Antibody Fv variants against a phage tail assembly protein

The target is a phage tail assembly protein: MKTVKLDNPITVEGIEVSELTFRPVKVRDCLAMERAGSSDFEKEVGLIANLASVTKETILELYFADYMKIQEELKVFFPPVTQRT

The starting Fv, with its heavy chain (HC) and light chain (LC) each numbered sequentially: VH: QVQLQQSGPRLVRPSQTLSLTCAISGDSVSTPGVAWSWIRQSPSRGLEWLGRTVYYEGWENYYAVSVKSRITVNPDTSRNQFTLQLNSVTPEDTALYYCARTVFSLFYPHWFDYWGQGTLVTVSS VL: QSALTQPASVSGSPGQSITISCTGTSSNVGRPGYLSWYQQHPDKAPKVLLYDVSVRASGVSSRFSGSKSGNTASLTISGLQAEDQADYHCSSLDKNYLTVFGGGTKLTVL

A model of the two together, with the target as the first chain:
């Protein structure tokens, strides 16, 4: 599990969200991601939401700086080389 | 293929505003998670990133500390372009200016993968 | 004064290997990921060689490789060729998600 504290807390359905906690990724999550959307951005948002057990809408409410912070923190869950182009 | 085409004046007087435009084809300025930057180059300072705009669920802007008080980067979705405005210029702002694209992604990051052709801007009287 | 330190120049002979360093701090180069290398020939815009420390951009020869240890990243060019003569720049994203560049390294192929 990895917890990321948001520099810019958000409010989702009346509840303040100041941090998100991510479980380690499994191969099944990567397969589900490939089916989750039509664009790489939509697939990535969906994966991040699943790992944090929140909705896609919660991830979309993040300021982009916090989204980048999450990307940086989650790199440890992925191989250093990706082959997607 | 993505192409970035720059335009703008090449000579600007001190104390005026430098304005440059970068027109985008093959992509959208509002593609989520894709950032659009201005970078300049001079013999004395090398490459210097000035700022970026990025669309996510709204527009966010990031500016280098050295120019933060004078810079604005504006997206224009109707023309599919973005602009640089740099206020109160001095001769030290003379440089070759580039626009460039970055894709922020876990899986397929592409940092400054497409660049404009460059615009040499001289600031003098 | 660039945020990242590179040697001003490096030289090598055809067929040799050379390494260009890029030194920053724990607040930029020392962070996970977001480190990239660019090649720039005279009168041309820079072209990306490596991103994410070691991942080659499309079409980039396997002669180019990257690594990082602590706050120092390295670009290694093996099997040096005349066309490798160019300027090389490193770039990183700092803790405030601002982009920083190195001062650039001129590679001469003798």
């Amino acid at each position: 599990m990895k917890t990321v504290k948001l520099d810019n807390p958000i409010t989702v359905e009346g509840i303040e969200v100041s941090e998100l906690t991510f479980r380690p990724v499994k191969v099944r999550d990567c397969l589900a991601m490939e089916r989750a959307g039509s664009s790489d951005f939509e697939k990535e948002v969906g994966l991040i939401a699943n790992l944090a057990s929140v909705t896609k809408e919660t991830i979309l409410e993040l300021y982009f700086a916090d989204y980048m912070k999450i990307q940086e923190e989650l790199k440890v869950f992925f191989p250093p080389v990706t082959q997607r182009t | 293929q993505v192409q970035l085409q720059q335009s703008g004046p090449r000579l600007v007087r001190p104390s005026q505003t430098l304005s440059l435009t970068c027109a985008i084809s093959g992509d959208s300025v509002s593609t989520p998670g894709v950032a659009w930057s201005w970078i300049r180059q001079s013999p004395s300072r090398g490459l210097e990133w000035l700022g970026r705009t990025v669309y996510y669920e709204g527009w966010e802007n990031y500016y280098a500390v050295s120019v933060k008080s004078r810079i604005t980067v504006n997206p224009d979705t109707s023309r599919n372009q973005f602009t640089l405005q740099l206020n109160s210029v001095t001769p030290e702002d003379t440089a070759l200016y580039y626009c460039a694209r970055t894709v922020f992604s876990l899986f397929y990051p592409h940092w400054f993968d497409y660049w404009g052709q460059g615009t040499l801007v001289t600031v003098s009287s | 004064q660039s945020a990242l330190t590179q040697p001003a120049s490096v030289s090598g002979s055809p067929g040799q290997s050379i390494t260009i360093s890029c030194t920053g701090t724990s607040s930029n180069v020392g962070r996970p990921g977001y480190l990239s290398w660019y090649q720039q020939h005279p009168d041309k815009a820079p072209k990306v060689l490596l991103y994410d420390v070691s991942v080659r951009a499309s079409g980039v020869s396997s002669r180019f490789s990257g690594s990082k240890s602590g706050n120092t990243a390295s670009l290694t060019i093996s099997g040096l060729q005349a066309e490798d003569q160019a300027d090389y720049h490193c770039s990183s994203l700092d803790k405030n998600y601002l982009t920083v560049f190195g001062g650039g390294t001129k590679l001469t192929v003798l």

All structures and binding outcomes here are computational predictions, and none has been measured in an experiment.

HC p.Pro32Arg/p.Glu57Ser ranks higher than the starting Fv and becomes the baseline, the design on which further variants are built and against which they are compared. In CDR-H1, Arg32 keeps the proline's contact with target Phe41 and also reaches Leu60. In CDR-H2, Glu57 lies against target Leu60, whereas Ser57 meets target Glu61 and hydrogen bonds to the Leu62 backbone. Removing a negative charge near Glu61 may help, though neither replacement is tested alone. The gain comes despite lost hydrogen bonds to target Gln71.

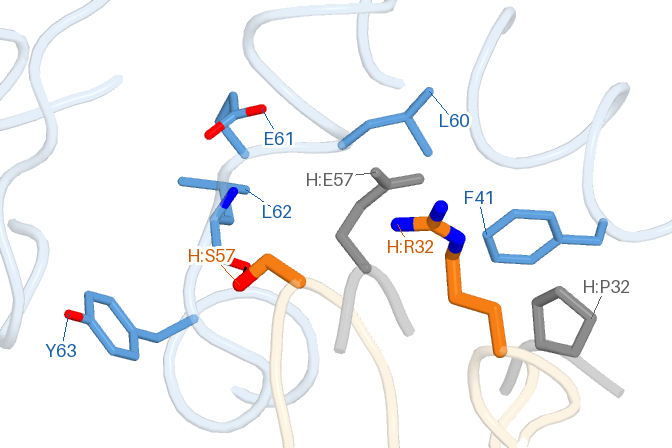
HC p.Pro32Arg/p.Glu57Ser, with old side chains in gray, new ones in orange, and target Phe41, Leu60, Glu61, Leu62 and Tyr63 in blue. Throughout, dashed lines are the polar contacts of just the one model drawn; the text follows the consensus of the predictions, so the two can differ.

HC p.Ser57Arg/p.Phe104Ile ranks lower and is set aside. Arg57 stretches along target Glu61 to Tyr63 and bonds to the backbone of Glu61 instead of Leu62. In CDR-H3, Phe104 covers target Phe64 and Met68, but the smaller isoleucine reaches only Phe64. HC Arg32 also leaves target Leu60. Thinner hydrophobic packing is a plausible cost, but either replacement could be responsible.

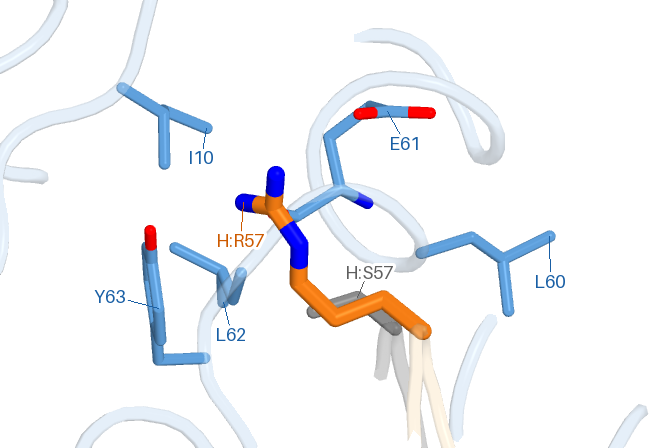
HC p.Ser57Arg beside target Leu60, Glu61, Leu62 and Tyr63.

With HC p.Glu60Lys/p.Ser105Gln, the design ranks far lower, and the baseline stands. In the baseline, Glu60 of CDR-H2 rests on target Tyr63 and Phe64 and bonds to the Phe64 backbone, while Ser105 of CDR-H3 bonds to target Glu44. The variant cannot be placed reliably on the target, so its contacts are unknown. The charge reversal or the longer glutamine could each disturb the fit.

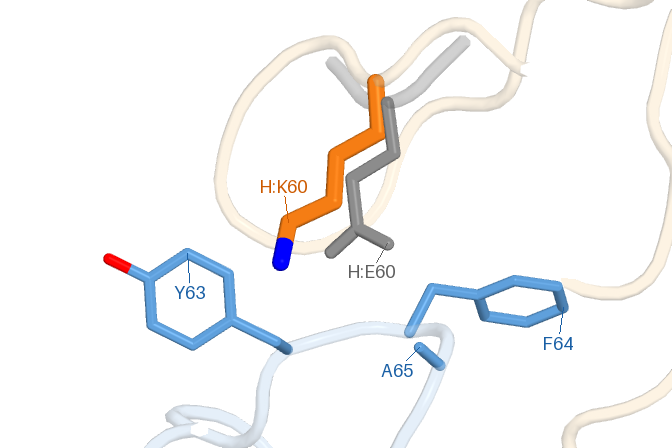
HC p.Glu60Lys laid onto the earlier design's pose, near target Tyr63, Phe64 and Ala65.

HC p.Glu60Asp/p.Leu106Asp also ranks far lower and is dropped. Its modeled position is too uncertain to read contacts from. Aspartate keeps the charge at HC position 60 but shortens its reach. In CDR-H3, Leu106 sits among target Glu44, Gln71, Leu74, Lys75 and Phe78, and a carboxylate may be poorly suited to this partly hydrophobic site next to an acid.

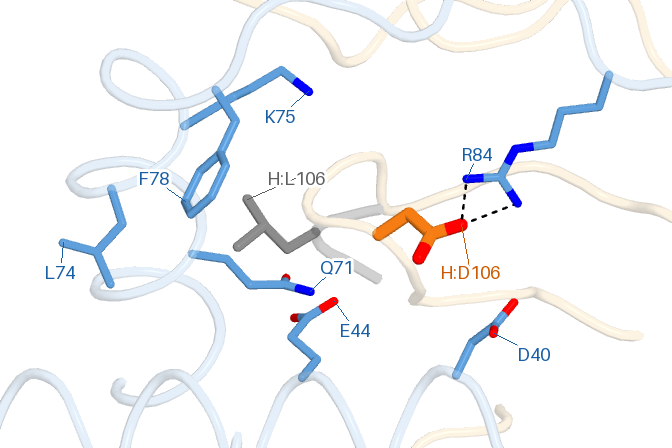
HC p.Leu106Asp with target Glu44, Gln71, Leu74, Lys75 and Phe78.

The CDR-H1 pair HC p.Arg32Tyr/p.Gly33Tyr ranks far lower, leaving the baseline unchanged. Before the replacements, Arg32 contacts target Phe41 and Leu60, and Gly33 only grazes target Phe64. Adjacent aromatic rings might crowd this spot, or the loop might need the flexibility of glycine, but there is no dependable model of the complex to tell which.

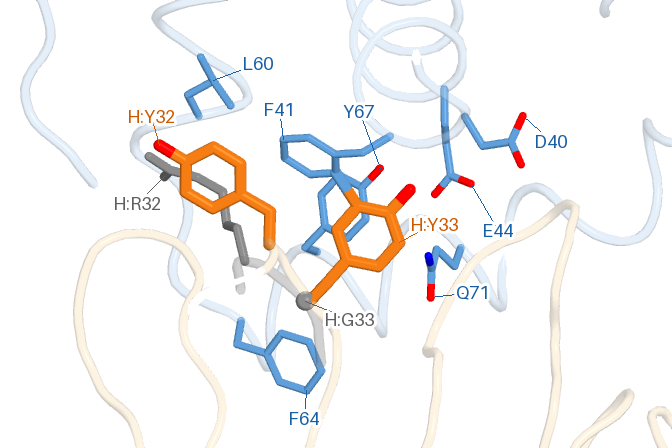
HC p.Arg32Tyr/p.Gly33Tyr with target Phe41, Glu44, Leu60, Phe64 and Tyr67.

HC p.Leu106Tyr/LC p.Asp52Val ranks far lower and is not kept. It puts a larger side chain where HC Leu106 meets target Leu74 and Phe78, and it removes the CDR-L2 carboxylate that forms a salt bridge with target Lys75. No convincing binding arrangement emerges, so crowding and the lost charge pair both remain possible causes.

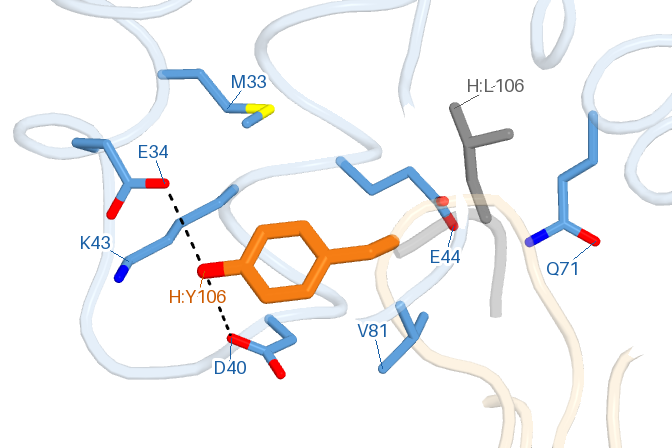
HC p.Leu106Tyr with target Met33, Asp40, Lys43, Glu44 and Gln71.

For HC p.Val54Ile/p.Glu60Ile, both in CDR-H2, the rank is lower and the baseline holds. Position 54 touches target Phe64 with either side chain. Ile60 also stays on Phe64, but lacks the glutamate's backbone bond there and its contact with target Tyr63. Nearby, HC Ser57 and Tyr62 lose their own bonds to the target backbone. Extra hydrophobic bulk around Phe64 seems a poor exchange for these polar contacts.

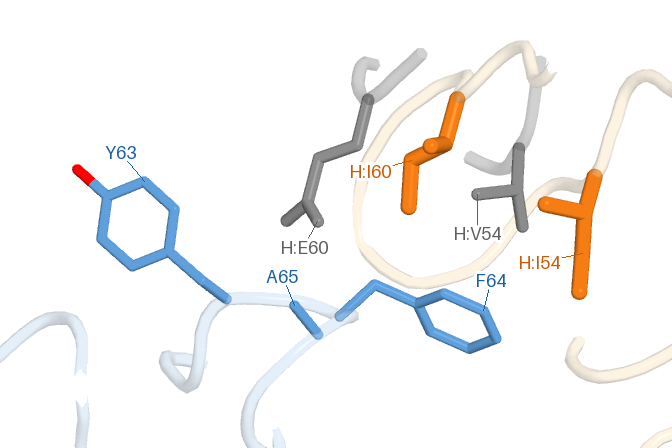
HC p.Val54Ile/p.Glu60Ile beside target Tyr63, Phe64 and Ala65.

HC p.Gly58Arg/p.His110Ser ranks higher, and both replacements enter the baseline. Gly58 in CDR-H2 has no lasting contact with the target. Arg58 forms a salt bridge with target Glu61, bonds to the backbone of Glu61 and Leu62, and lies against Tyr63. A long side chain ending in a positively charged hydrogen bond donor suits this acidic loop. HC Ser57 shifts its bond to the target Leu60 backbone. Position 110 in CDR-H3 makes no stable contact with either side chain, so the arginine is the likelier contributor, although an indirect effect of Ser110 is possible.

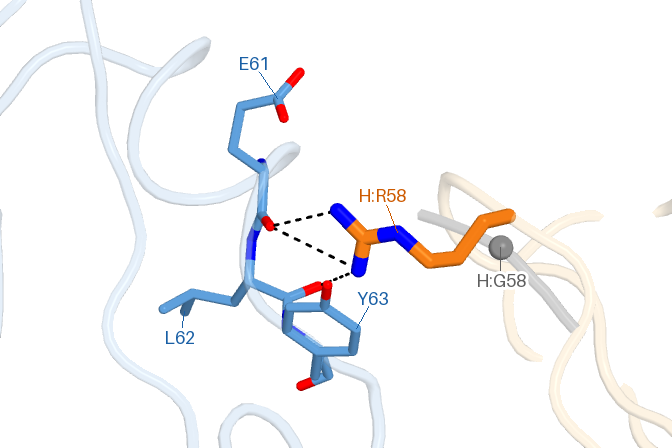
HC p.Gly58Arg beside target Glu61, Leu62 and Tyr63.

The single replacement HC p.Tyr56Ile ranks higher and is carried forward. The CDR-H2 tyrosine spreads over target Phe41, Ile59, Leu60, Leu62, Phe64 and Tyr67 and bonds to the Ile59 backbone. Isoleucine retains only Phe41, Leu60 and Tyr67, so its own contacts do not explain the gain. Elsewhere, HC framework residue Tyr62 picks up target Phe64, and HC Leu106 picks up target Gln71. Removing the bulky ring may let the rest of the interface settle.

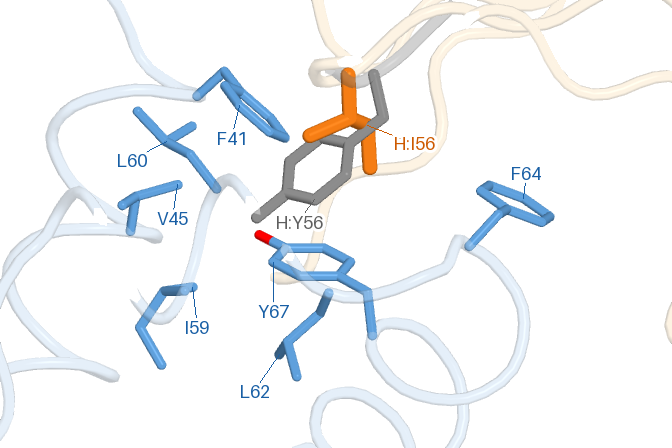
HC p.Tyr56Ile among target Phe41, Ile59, Leu60, Leu62, Phe64 and Tyr67.

HC p.Pro109Arg/LC p.Asp52Ile ranks lower than this baseline and is discarded. In CDR-H3, Pro109 has no persistent target contact, while Arg109 lies against target Lys75. LC Ile52 keeps the aspartate's contact with target Pro80 but cannot form its salt bridge. Lys75 thus loses a negative partner and gains a positive neighbor, which may outweigh new contacts with target Val81 and Gln83.

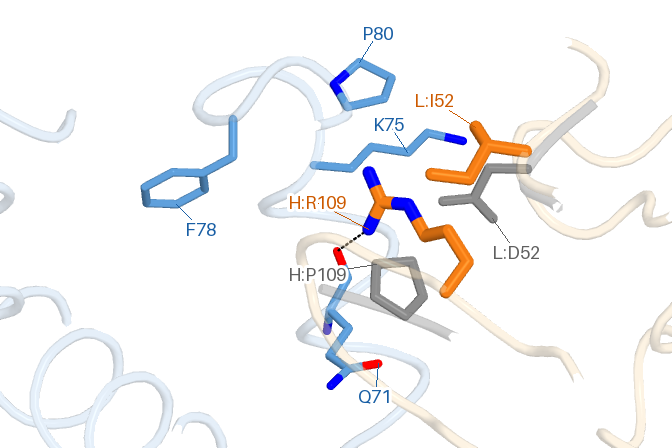
HC p.Pro109Arg/LC p.Asp52Ile with the old binder laid onto the new pose, near target Gln71, Lys75, Phe78 and Pro80.

LC p.Arg56Tyr/p.Tyr97Phe ranks about level with the baseline, which is retained. In CDR-L2, Arg56 only brushes target Gln83, whereas Tyr56 rests on target Arg84. In CDR-L3, Phe97 keeps the tyrosine's packing against target Ala65 and Met68 and adds Lys69, but has no hydroxyl to bond with Glu72. The bond from HC Ser105 to target Glu44 also disappears. These changes either offset one another or matter little.

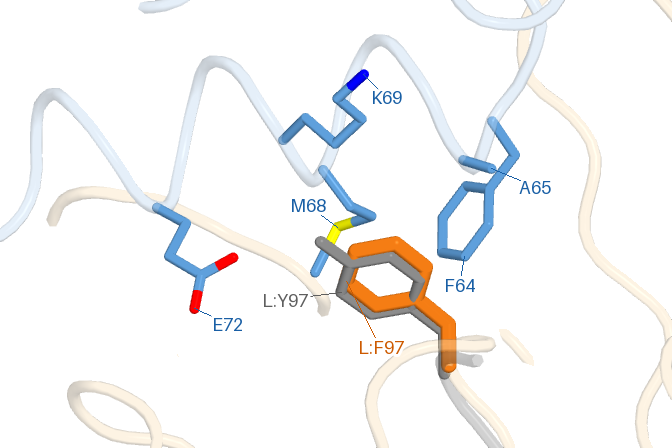
LC p.Tyr97Phe beside target Ala65, Met68, Lys69 and Glu72.

HC p.Arg58Asp/LC p.Tyr97Phe ranks far lower and is set aside. Asp58 loses all of the arginine's contacts with target Glu61, Leu62 and Tyr63, and HC Ile56 moves off target Leu60 and Tyr67 onto Phe64. LC Phe97 makes the same contacts as in the preceding variant, where the rank holds. That points to Asp58 as the probable cause, perhaps because target Glu61 repels it.

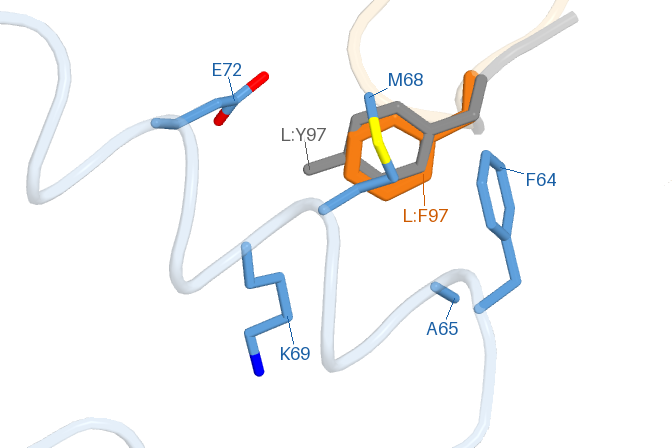
LC p.Tyr97Phe in this variant, with target Phe64, Ala65, Met68, Lys69 and Glu72.

HC p.Tyr108Phe/LC p.Arg56Gln leaves the rank about the same and is not adopted. The CDR-H3 ring at position 108 stays on target Asp40 and trades Val81 for Arg84. LC Gln56 gives up the arginine's faint contact with target Gln83. Neither the tyrosine hydroxyl nor this peripheral positive charge appears to contribute much.

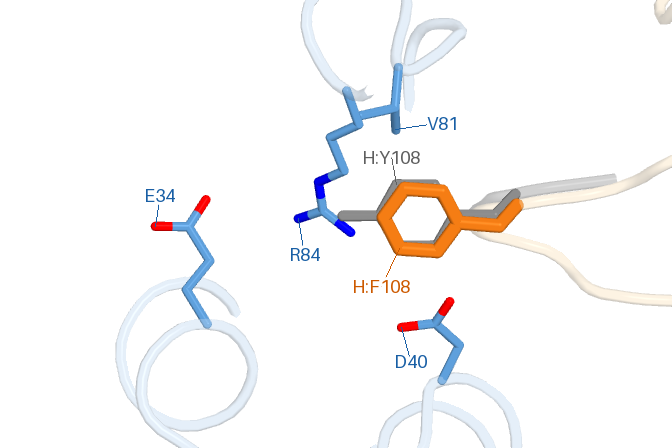
HC p.Tyr108Phe with target Glu34, Asp40, Val81 and Arg84.

With HC p.Phe104Val/LC p.Ser58Asn, the rank is again essentially unchanged, and the baseline stays. Val104 preserves the contacts with target Phe64 and Met68 and adds Tyr67, suggesting that this hydrophobic patch does not require an aromatic partner. Smaller size alone is therefore unlikely to explain the earlier result with HC Ile104. In CDR-L2, Ser58 scarcely reaches target Gln83, while Asn58 lies against it and bonds to it through its own backbone, without a net benefit.

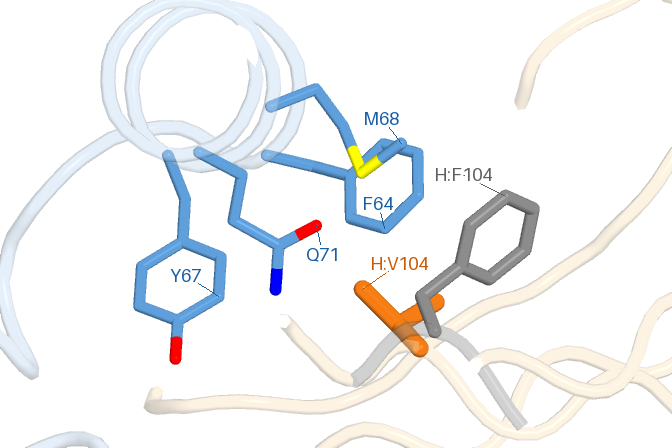
HC p.Phe104Val beside target Phe64, Tyr67, Met68 and Gln71.

HC p.Leu106Asn/LC p.Tyr34Thr ranks about the same as the baseline and is not carried forward. Asn106 leaves the leucine's site around target Leu74 and Phe78, loses the backbone bond to Glu44, and touches Asp40 instead. In CDR-L1, Tyr34 contacts target Met68 and Lys75 and bonds to Gln71, none of which Thr34 maintains. HC Arg32, Ile56 and Phe104 gain some packing, but the contacts do not readily explain why so much loss is tolerated. Leucine itself seems dispensable at HC position 106.

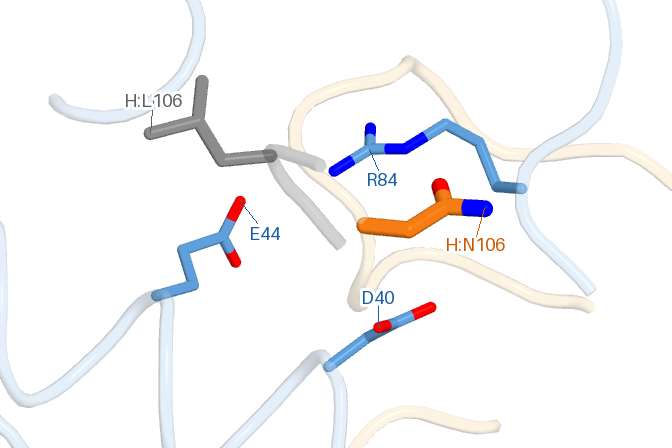
HC p.Leu106Asn with the old binder laid onto the new pose, near target Asp40, Glu44 and Arg84.

On its own, HC p.Arg58Ile ranks lower, so the baseline keeps its arginine. Isoleucine still lies against target Tyr63 but offers neither the salt bridge to Glu61 nor the bonds to the loop's backbone. Its neighbors shift as well: HC Ser57 loses its bond to target Leu60, and HC Ile56 leaves Leu60 and Tyr67. This variant isolates position 58 and suggests that the arginine's polar end supplies something that packing cannot replace.

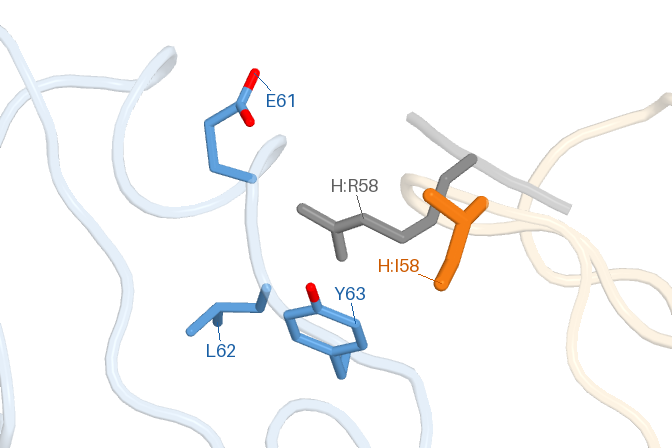
HC p.Arg58Ile beside target Glu61, Leu62 and Tyr63.

HC p.Ile56Gly/LC p.Tyr34Phe ranks roughly even with the baseline, which remains in place. Gly56 gives up the isoleucine's packing against target Phe41, Leu60 and Tyr67 and only skims Phe64. LC Phe34 meets target Glu72 in place of Met68, Gln71 and Lys75. In possible compensation, HC Ser57 rests on target Leu60 and the HC Phe104 backbone bonds to Gln71, although HC Ser105 loses its bond to Glu44. The result fits the idea that removing tyrosine from HC position 56 matters more than adding isoleucine.

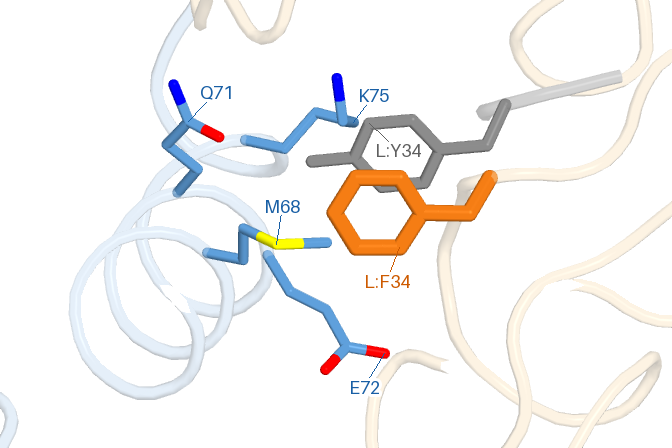
LC p.Tyr34Phe with target Met68, Gln71, Glu72 and Lys75.

The best design overall is HC p.Pro32Arg/p.Tyr56Ile/p.Glu57Ser/p.Gly58Arg/p.His110Ser with the LC unchanged. It ranks far higher than the starting Fv, and its interface is predicted with confidence.

Its sequence is: VH: QVQLQQSGPRLVRPSQTLSLTCAISGDSVSTRGVAWSWIRQSPSRGLEWLGRTVYISRWENYYAVSVKSRITVNPDTSRNQFTLQLNSVTPEDTALYYCARTVFSLFYPSWFDYWGQGTLVTVSS VL: QSALTQPASVSGSPGQSITISCTGTSSNVGRPGYLSWYQQHPDKAPKVLLYDVSVRASGVSSRFSGSKSGNTASLTISGLQAEDQADYHCSSLDKNYLTVFGGGTKLTVL

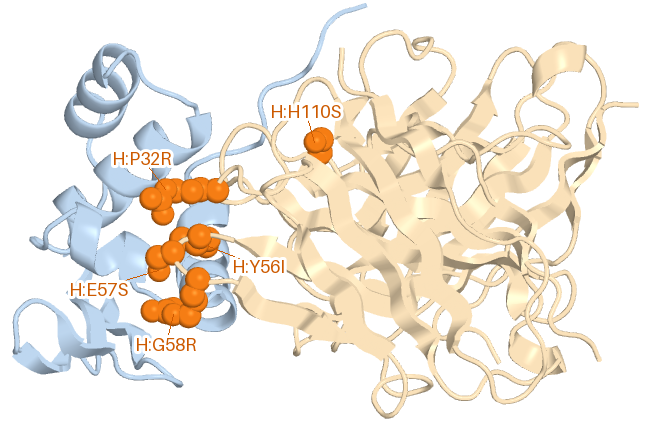
The whole final complex, with the target in pale blue, the binder in pale orange and the side chains that differ from the start as orange spheres.

Against this target, the predictions favor a CDR-H2 that makes polar contacts along the target stretch from Leu60 to Phe64. The clearest preference is for arginine at HC position 58, which pairs with target Glu61 and bonds to the adjoining backbone. Isoleucine there ranks lower, and the variant with aspartate far lower. At HC position 56, isoleucine is favored over tyrosine, and even glycine appears tolerated. HC Ser57 and Arg32 are supported only as a pair. HC Glu60, on the target Phe64 backbone, and LC Asp52, opposite target Lys75, look worth keeping: every variant that replaces either ranks lower, though each also carries a second replacement.

Across the target's helices, the best model places hydrophobic side chains on nonpolar patches, with HC Phe104 on target Phe64 and Met68, HC Leu106 and Phe107 around target Phe78, and LC Tyr34 and Tyr97 on target Met68. The predictions allow some latitude here, since variants with HC Val104, Asn106 or Phe108, or with LC Thr34, Phe34 or Phe97, hold their rank. On the evidence of paired replacements, they disfavor aspartate or tyrosine at HC position 106 and tyrosines at HC positions 32 and 33 together. Added contacts with the target's tail, from Val81 to Arg84, come with no predicted gain in binding.